# A nanobody against a Pseudomonas DUF6957 protein

Let's begin with the surface our nanobody covers on its target, a DUF6957 domain-containing protein from Pseudomonas. It is a hydrophobic stretch at the end of the chain, rich in leucine and phenylalanine, bordered by a helix and loops carrying charged residues.

Here is the target: MSEDVERSMFDWLEGPSLVAEGLDATLQDALRLVEECFPERSFCIVREWCWIEFSASPLIKQRMAAQGELPALLFASEIVYDSRDRFRPGRGVRTSFLAARHEGPFFVTKNTVYVLLGFGRRKRAKFDPLSLLF

And the starting nanobody: EVQLVESGGGLVQPGGSLTLSCAASGFIRILEITAWYRQAPGKKRELVAGITDDGDTRYMDSVKGRFTISRDNAKNSVYLQMNSLRAEDTAVYYCAAIKDFLQSNGGELDYWGQGTLVTVSS

The two are predicted to dock like this:
Amino acid sequence: MSEDVERSMFDWLEGPSLVAEGLDATLQDALRLVEECFPERSFCIVREWCWIEFSASPLIKQRMAAQGELPALLFASEIVYDSRDRFRPGRGVRTSFLAARHEGPFFVTKNTVYVLLGFGRRKRAKFDPLSLLF
Amino acid sequence: EVQLVESGGGLVQPGGSLTLSCAASGFIRILEITAWYRQAPGKKRELVAGITDDGDTRYMDSVKGRFTISRDNAKNSVYLQMNSLRAEDTAVYYCAAIKDFLQSNGGELDYWGQGTLVTVSS
């Protein structure tokens, strides 16, 4: 399982990235913030995150937009808290595609709001659907 | 609903060649990703190769240059040509597919075949 995550992330995590600041807060403050900003939403608080913006063909972007999705994914190596009790300490996550852009330290998918705790990375990559398998 | 059926497995000598076929019961062009996986005894299932509906391909490193994945929409099939076979290629080979990769979380495959055994032995 961990080797599968490592291989599936290999091509997209290589190359240049920029350090980015997420939320500088305690876990308790992060919990309060997400509940205020996204009441009744499922959420997950993560550390050691990497926000990947994809360049993709116009056709792929059009298909994503038709499903309410944007060409970005988040990887995080540490789940700190999961409101759905799927929490696995020390486990990483690869999210679904971004569904909406919001102000603040949030990566918002259709089903889950990810709160980005501490410093992370932002980068660009070319979208390759087959990398979803590796 | 789509069903996948593998064929072409068998016993082959090291250095030999074998072609696996994956026939789909529905139109294979509706499957955006089709892939071959393999599982050797006592090992985890591993991805071998994948192909998109528009023909892009990708391979695991240990099979690059030896294996070729292809698709034939007229025959509604995906193939895995395996050349220069080695003992470590012995495994049950599975065909698997995703209909819409934008709706697939984490690369979960929607459809799986039953597998075909490939044995590389002298």
């Amino acid at each position: 399982m961990s080797e599968d995550v490592e291989r599936s992330m290999f091509d997209w995590l290589e190359g240049p990235s920029l350090v980015a600041e997420g939320l500088d807060a305690t876990l308790q403050d992060a919990l309060r913030l997400v509940e205020e900003c996204f009441p009744e939403r499922s959420f997950c608080i993560v550390r050691e995150w990497c926000w990947i913006e994809f360049s993709a063909s116009p056709l792929i972007k059009q298909r994503m937009a038709a499903q309410g999705e944007l060409p970005a994914l988040l990887f995080a190596s540490e789940i700190v808290y999961d409101s759905r009790d799927r929490f696995r300490p020390g486990r990483g996550v690869r999210t679904s595609f971004l569904a909406a852009r919001h102000e603040g330290p949030f990566f918002v998918t259709k089903n889950t709001v990810y709160v980005l705790l501490g410093f992370g990375r932002r980068k660009r990559a070319k979208f390759d659907p087959l990398s979803l398998l590796f | 609903e789509v069903q996948l059926v593998e064929s072409g497995g068998g016993l082959v000598q090291p250095g030999g060649s074998l072609t696996l076929s994956c026939a789909a019961s529905g139109f294979i062009r509706i499957l955006e990703i089709t892939a071959w996986y393999r599982q050797a005894p006592g090992k985890k299932r591993e991805l071998v190769a994948g192909i998109t509906d528009d023909g892009d391909t990708r391979y695991m490193d240990s099979v690059k240059g030896r294996f070729t994945i292809s698709r034939d929409n007229a025959k509604n099939s995906v193939y895995l040509q395996m050349n220069s076979l080695r003992a470590e290629d012995t495994a049950v080979y599975y065909c698997a597919a995703i209909k819409d990769f934008l709706q697939s979380n984490g690369g979960e495959l929607d459809y799986w075949g039953q597998g075909t055994l490939v044995t590389v032995s002298s």

Numbering runs sequentially along each chain, with no antibody scheme. The structures are computed, so take every effect on binding as a prediction rather than a measurement. Each step mutates the best binder so far, which we call the baseline.

## The hydrophobic stretch

Once p.Phe101Tyr is introduced in CDR3, the predicted interaction strengthens. The ring still rests against target Phe127, Pro129 and Leu132, and its new hydroxyl hydrogen-bonds to target Arg63. The binder also shifts, giving up a hydrogen bond to target Ser96 while its framework reaches target Asp4 and Val5. Either the hydroxyl or the new seating could explain the gain. We keep the tyrosine.

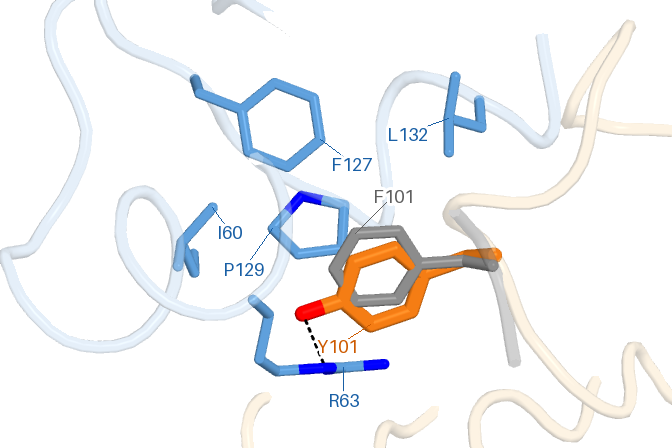
Here is p.Phe101Tyr beside target Arg63, Phe127, Pro129 and Leu132, with the old side chain gray, the new one orange and target residues blue. Only one of the repeated predictions is pictured each time, with dashes for its possible hydrogen bonds; the text counts only contacts that most of the models share.

Now p.Ile51Tyr, in CDR2, against the baseline: predicted binding is about equivalent. Both side chains only graze target Leu130, so the larger ring seems to have little to work with. We stay with isoleucine.

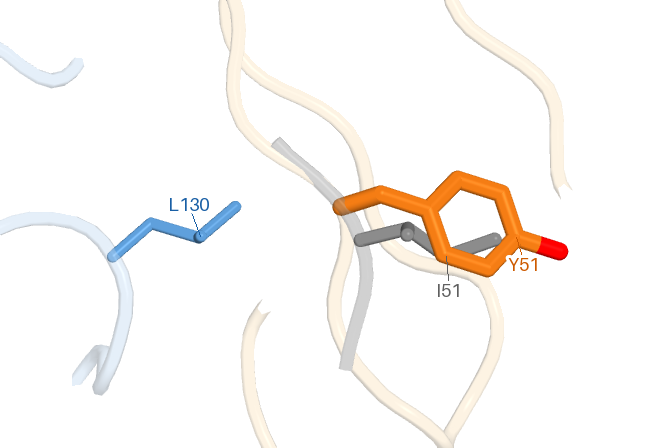
This is p.Ile51Tyr near target Leu130.

## Around target Arg63

Next comes p.Glu32Tyr in CDR1 with p.Asp100Gln in CDR3. The predicted verdict is a severely impaired binder. In the baseline, both acids form salt bridges with target Arg63; with neutral replacements, the binder cannot be placed reliably. Lost charge pairing is a likely cause, though this step cannot divide the blame.

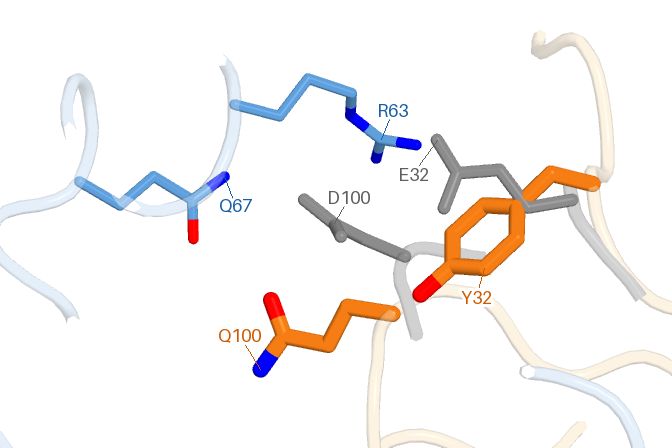
The p.Glu32Tyr and p.Asp100Gln variant is laid onto the earlier pose, by target Arg63 and Gln67.

Once p.Ile98Val and p.Leu102Asn enter CDR3, the modelled interaction weakens sharply, leaving no dependable pose. Binder Ile98 hardly reaches target Leu133, whereas binder Leu102 nestles against target Arg63, Met64 and Phe97. A polar amide would suit that largely greasy spot poorly, which makes it the likelier culprit, but the mutations arrive together.

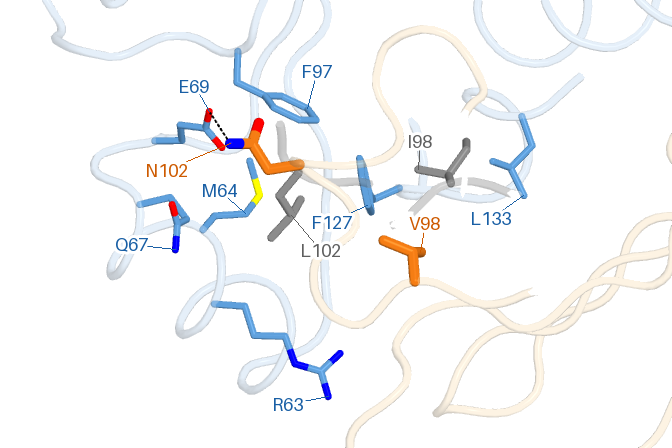
We see p.Leu102Asn and p.Ile98Val with target Arg63, Met64, Phe97 and Leu133.

Compare p.Asp100Leu plus p.Leu102Val with the baseline: predicted binding is far weaker, and the docking is uncertain. One mutation removes an acid paired with target Arg63, and the other shortens the side chain reaching target Met64 and Phe97. Both could hurt. None of these pairs is carried forward.

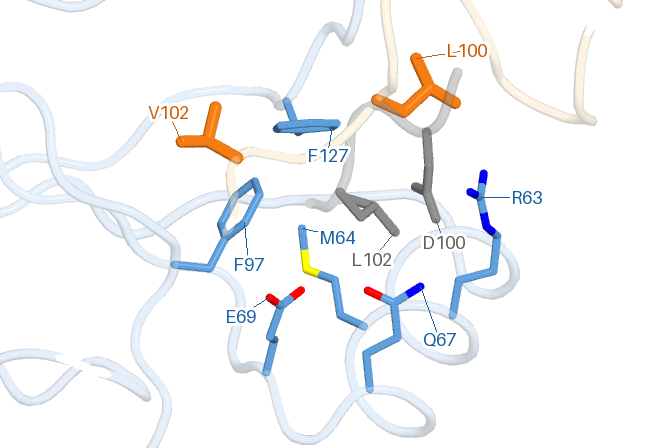
The p.Asp100Leu and p.Leu102Val variant is laid onto the earlier pose, by target Arg63, Met64 and Phe97.

## The CDR3 and CDR2 faces

For p.Gly107Asp, the computed verdict is a roughly equivalent binder. The glycine brushes target Arg7, Arg94 and Leu132, so an acid might seem attractive. Yet the aspartate only skims target Arg91, with no salt bridge, and the binder shifts, losing framework contacts with target Asp4 and Val5. Glycine stays.

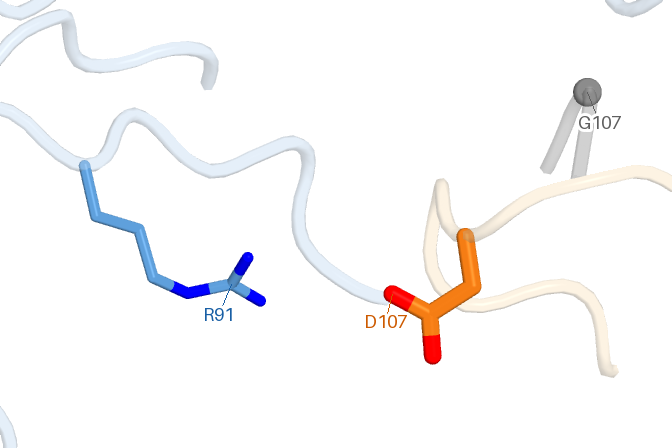
This is p.Gly107Asp near target Arg91, with the old binder laid onto the new pose.

With p.Gly106Arg next door, the predicted interaction weakens greatly. The glycine's backbone hydrogen-bonds to target Arg94, and the variant finds no convincing position. A long, positive side chain may be unwelcome beside the target's arginines, although that is an inference. We leave it behind.

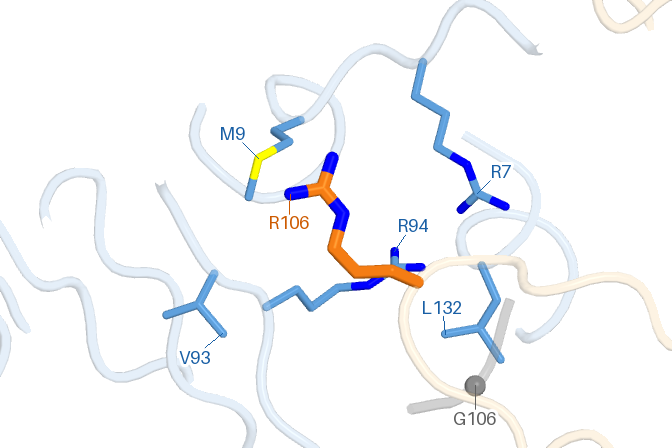
The p.Gly106Arg variant is laid onto the earlier pose, near target Arg7, Met9 and Arg94.

In CDR2, take p.Thr57Leu with p.Arg58Leu against the baseline: expected binding is about the same. Binder position 57 stays peripheral. Binder Leu58 loses the arginine's salt bridges to target Asp11 and Asp128 and its hydrogen bond to target Ser131, but still leans on target Leu130 and Phe134. The pose shifts and binder Met60 meets that phenylalanine, perhaps compensating. The baseline stands.

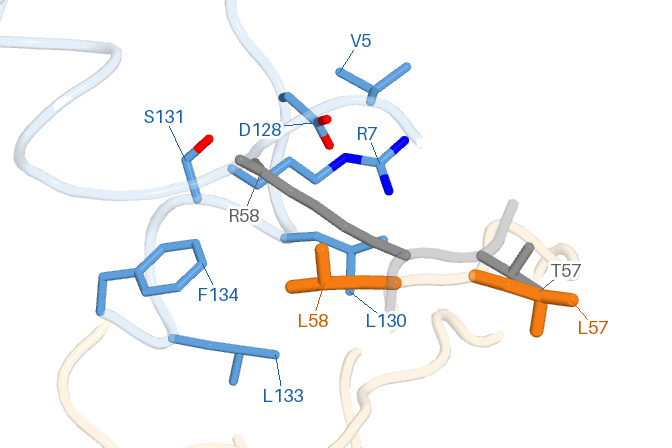
Here are p.Thr57Leu and p.Arg58Leu with target Asp128, Leu130, Ser131 and Phe134.

Our next entry combines p.Gly50Ile and p.Ile98Leu. The predicted verdict is a much poorer binder, with no trustworthy pose. Both original residues lightly touch target Leu133, and the glycine also target Leu130. Isoleucine may crowd a place where glycine allows close approach, but neither mutation is tested alone. We keep neither.

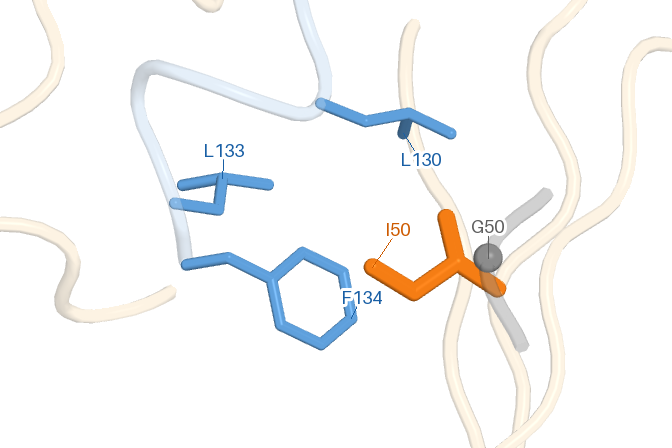
This view shows p.Gly50Ile with target Leu130, Leu133 and Phe134.

Once p.Asp100Thr is introduced, the modelled interaction weakens drastically, and the binder's placement becomes unclear. This time binder position 100 is isolated. Threonine can hydrogen-bond but cannot replace the salt bridge to target Arg63, suggesting that the charge matters. That also fits the glutamine and leucine variants, and aspartate stays.

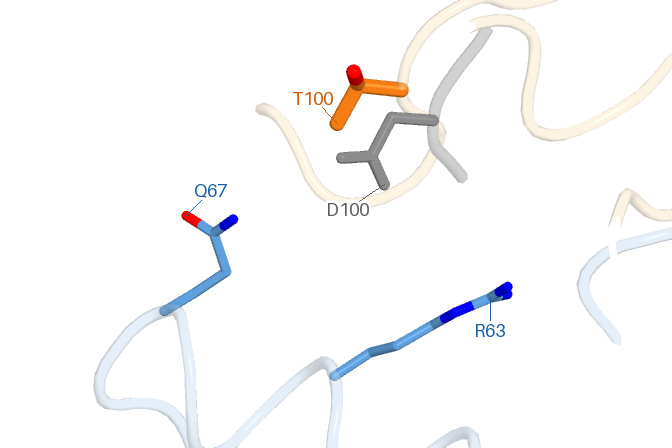
Here is p.Asp100Thr beside target Arg63 and Gln67.

## The target's Arg94 loop and chain end

Now p.Gly106Leu versus the baseline: weaker in prediction, so we drop it. With no reliable pose, we cannot tell whether the backbone hydrogen bond to target Arg94 survives. Leucine is uncharged, so repulsion cannot explain both substitutions here; side-chain shape or lost backbone freedom may contribute.

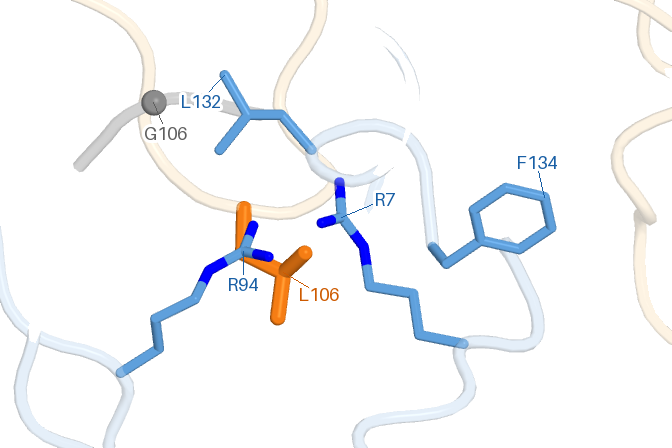
The p.Gly106Leu variant is laid onto the earlier pose, near target Arg7, Arg94 and Leu132.

For p.Asn105Pro, the predicted verdict is an improved binder, and it becomes our baseline. The asparagine only grazes target Ser96, while proline settles against both Ser96 and Phe97. Elsewhere, binder Leu102 reaches target Phe127, and binder Leu109 replaces binder Ile33 and Ala35 against target Leu133. Proline plausibly supplies nonpolar surface while holding the loop in a useful shape.

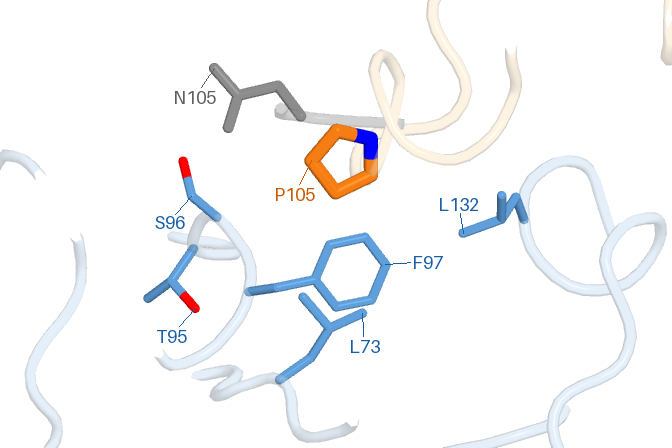
This is p.Asn105Pro by target Ser96 and Phe97, with the old binder laid onto the new pose.

With p.Tyr59Phe in CDR2, the computed interaction persists essentially unaltered. Either ring makes only glancing contact with target Phe134, so the hydroxyl appears to matter little. We retain tyrosine.

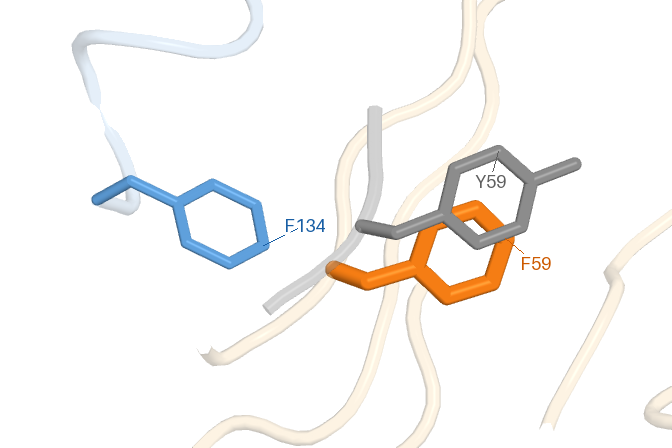
We see p.Tyr59Phe near target Phe134.

Set p.Thr57Ala with p.Pro105Glu against the baseline: predicted binding is weaker. Binder position 57 remains at the fringe of target Leu130. Glutamate keeps the contact with target Ser96 but loses Phe97, and the binder moves, gaining contact with target Leu133 while loosening at Asp4 and Val5. Losing the proline ring is the likelier cause, though it is not isolated. We discard both mutations.

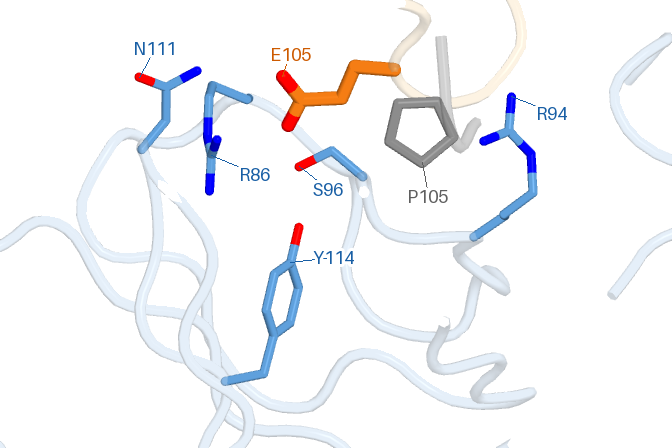
This is p.Pro105Glu by target Arg94 and Ser96, with the old binder laid onto the new pose.

Next is p.Gln103Lys with p.Gly106His. The modelled verdict is an improved binder, and both go forward. Lysine trades a hydrogen bond to target Gln67 for packing against it. Histidine keeps a backbone hydrogen bond to target Arg7, bonds to the backbone of target Arg94, and lies against Arg94 and Thr95.

So binder position 106 need not be glycine. A flat, polar ring may fit where arginine and leucine do not, but those were tried without binder Pro105 or Lys103, and neither new mutation can claim the credit alone.

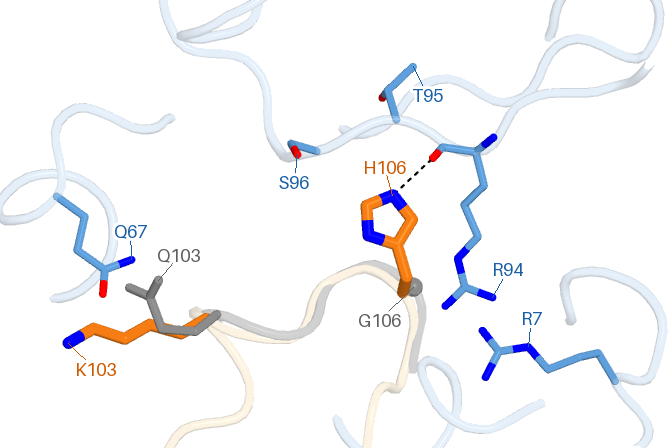
Here are p.Gln103Lys and p.Gly106His with target Arg7, Gln67, Arg94 and Thr95.

## The acidic rim beside target Leu130

Once p.Arg58Lys and p.Ser104Asn are introduced, the predicted interaction strengthens, and we keep both. Lysine preserves the salt bridges to target Asp11 and Asp128 and the packing against Leu130 and Phe134, but loses the hydrogen bond to target Ser131. Binder position 104 scarcely meets target Leu132 before or after. The contacts do not explain this gain.

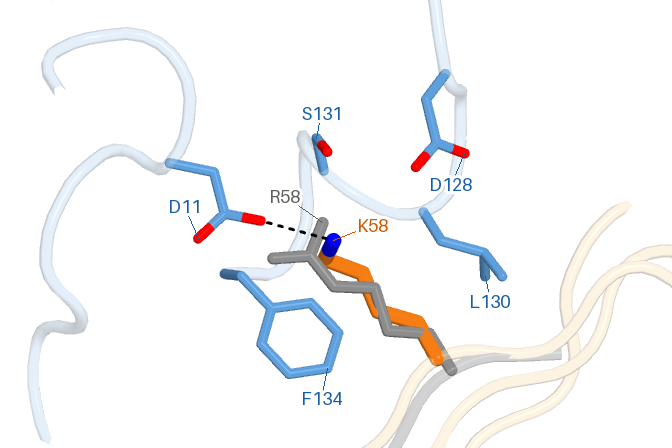
This view shows p.Arg58Lys with target Asp11, Asp128, Leu130, Ser131 and Phe134.

Now p.Ile33Leu with p.Lys58Tyr against the baseline: predicted binding is far weaker. In CDR1, leucine adds target Leu132 and Leu133 to the existing contacts with Pro129 and Leu130. Tyrosine keeps the lysine's packing but loses its salt bridges, and framework contacts with target Asp4 and Val5 fall away. Lost charge alone is an incomplete explanation, since the earlier variant with binder Leu58 holds its own. The ring's bulk or the CDR1 change may contribute, and we keep neither mutation.

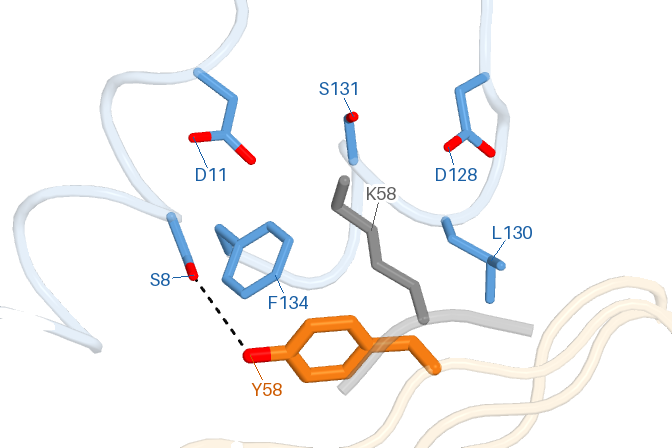
Here is p.Lys58Tyr with target Asp11, Asp128, Leu130 and Phe134.

## The whole interface

The best design carries p.Arg58Lys, p.Phe101Tyr, p.Gln103Lys, p.Ser104Asn, p.Asn105Pro and p.Gly106His. It is predicted to bind far better than the start, with a confidently modelled interface.

Its sequence is: EVQLVESGGGLVQPGGSLTLSCAASGFIRILEITAWYRQAPGKKRELVAGITDDGDTKYMDSVKGRFTISRDNAKNSVYLQMNSLRAEDTAVYYCAAIKDYLKNPHGELDYWGQGTLVTVSS

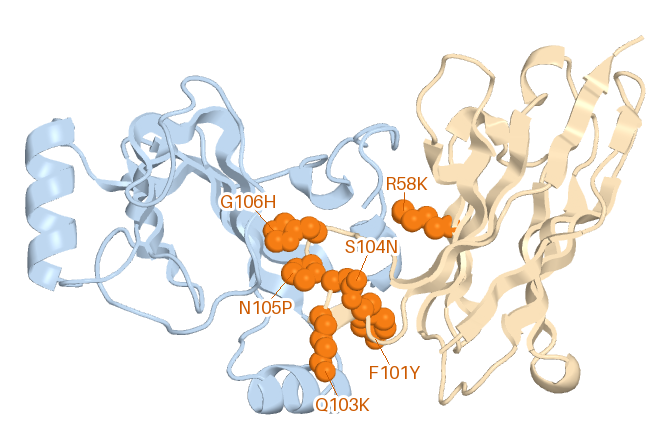
The whole complex shows the target in pale blue and the binder in pale orange, with side chains that differ from the start as orange spheres.

So what does this target want? The predictions favor acids facing target Arg63: binder Asp100 most clearly, supported by Glu32. They favor hydrophobic binder Leu102 against target Met64 and Phe97, and aromatic binder Tyr101 over target Phe127, Pro129 and Leu132, although its hydrogen bond is absent from the final model.

Along the target's Arg94 loop, they favor proline at binder position 105 and histidine at 106, the latter tested together with Lys103. At binder position 58, lysine offers both charge for the target's aspartates and a carbon chain for packing, though leucine is tolerated in one pairing. Binder Ile33 and Leu47 help cover the hydrophobic stretch, while the framework lies along target Asp4 to Glu6.

The predictions argue against neutralizing binder Asp100, and against arginine or leucine at 106, at least in the earlier loop. With less certainty, because the mutations come in pairs, they disfavor a shorter or polar residue at binder position 102, bulk at 50, glutamate at 105, and Tyr58 combined with Leu33. The changes tried at the binder's fringe positions 51, 57, 59 and 107 bring no predicted gain.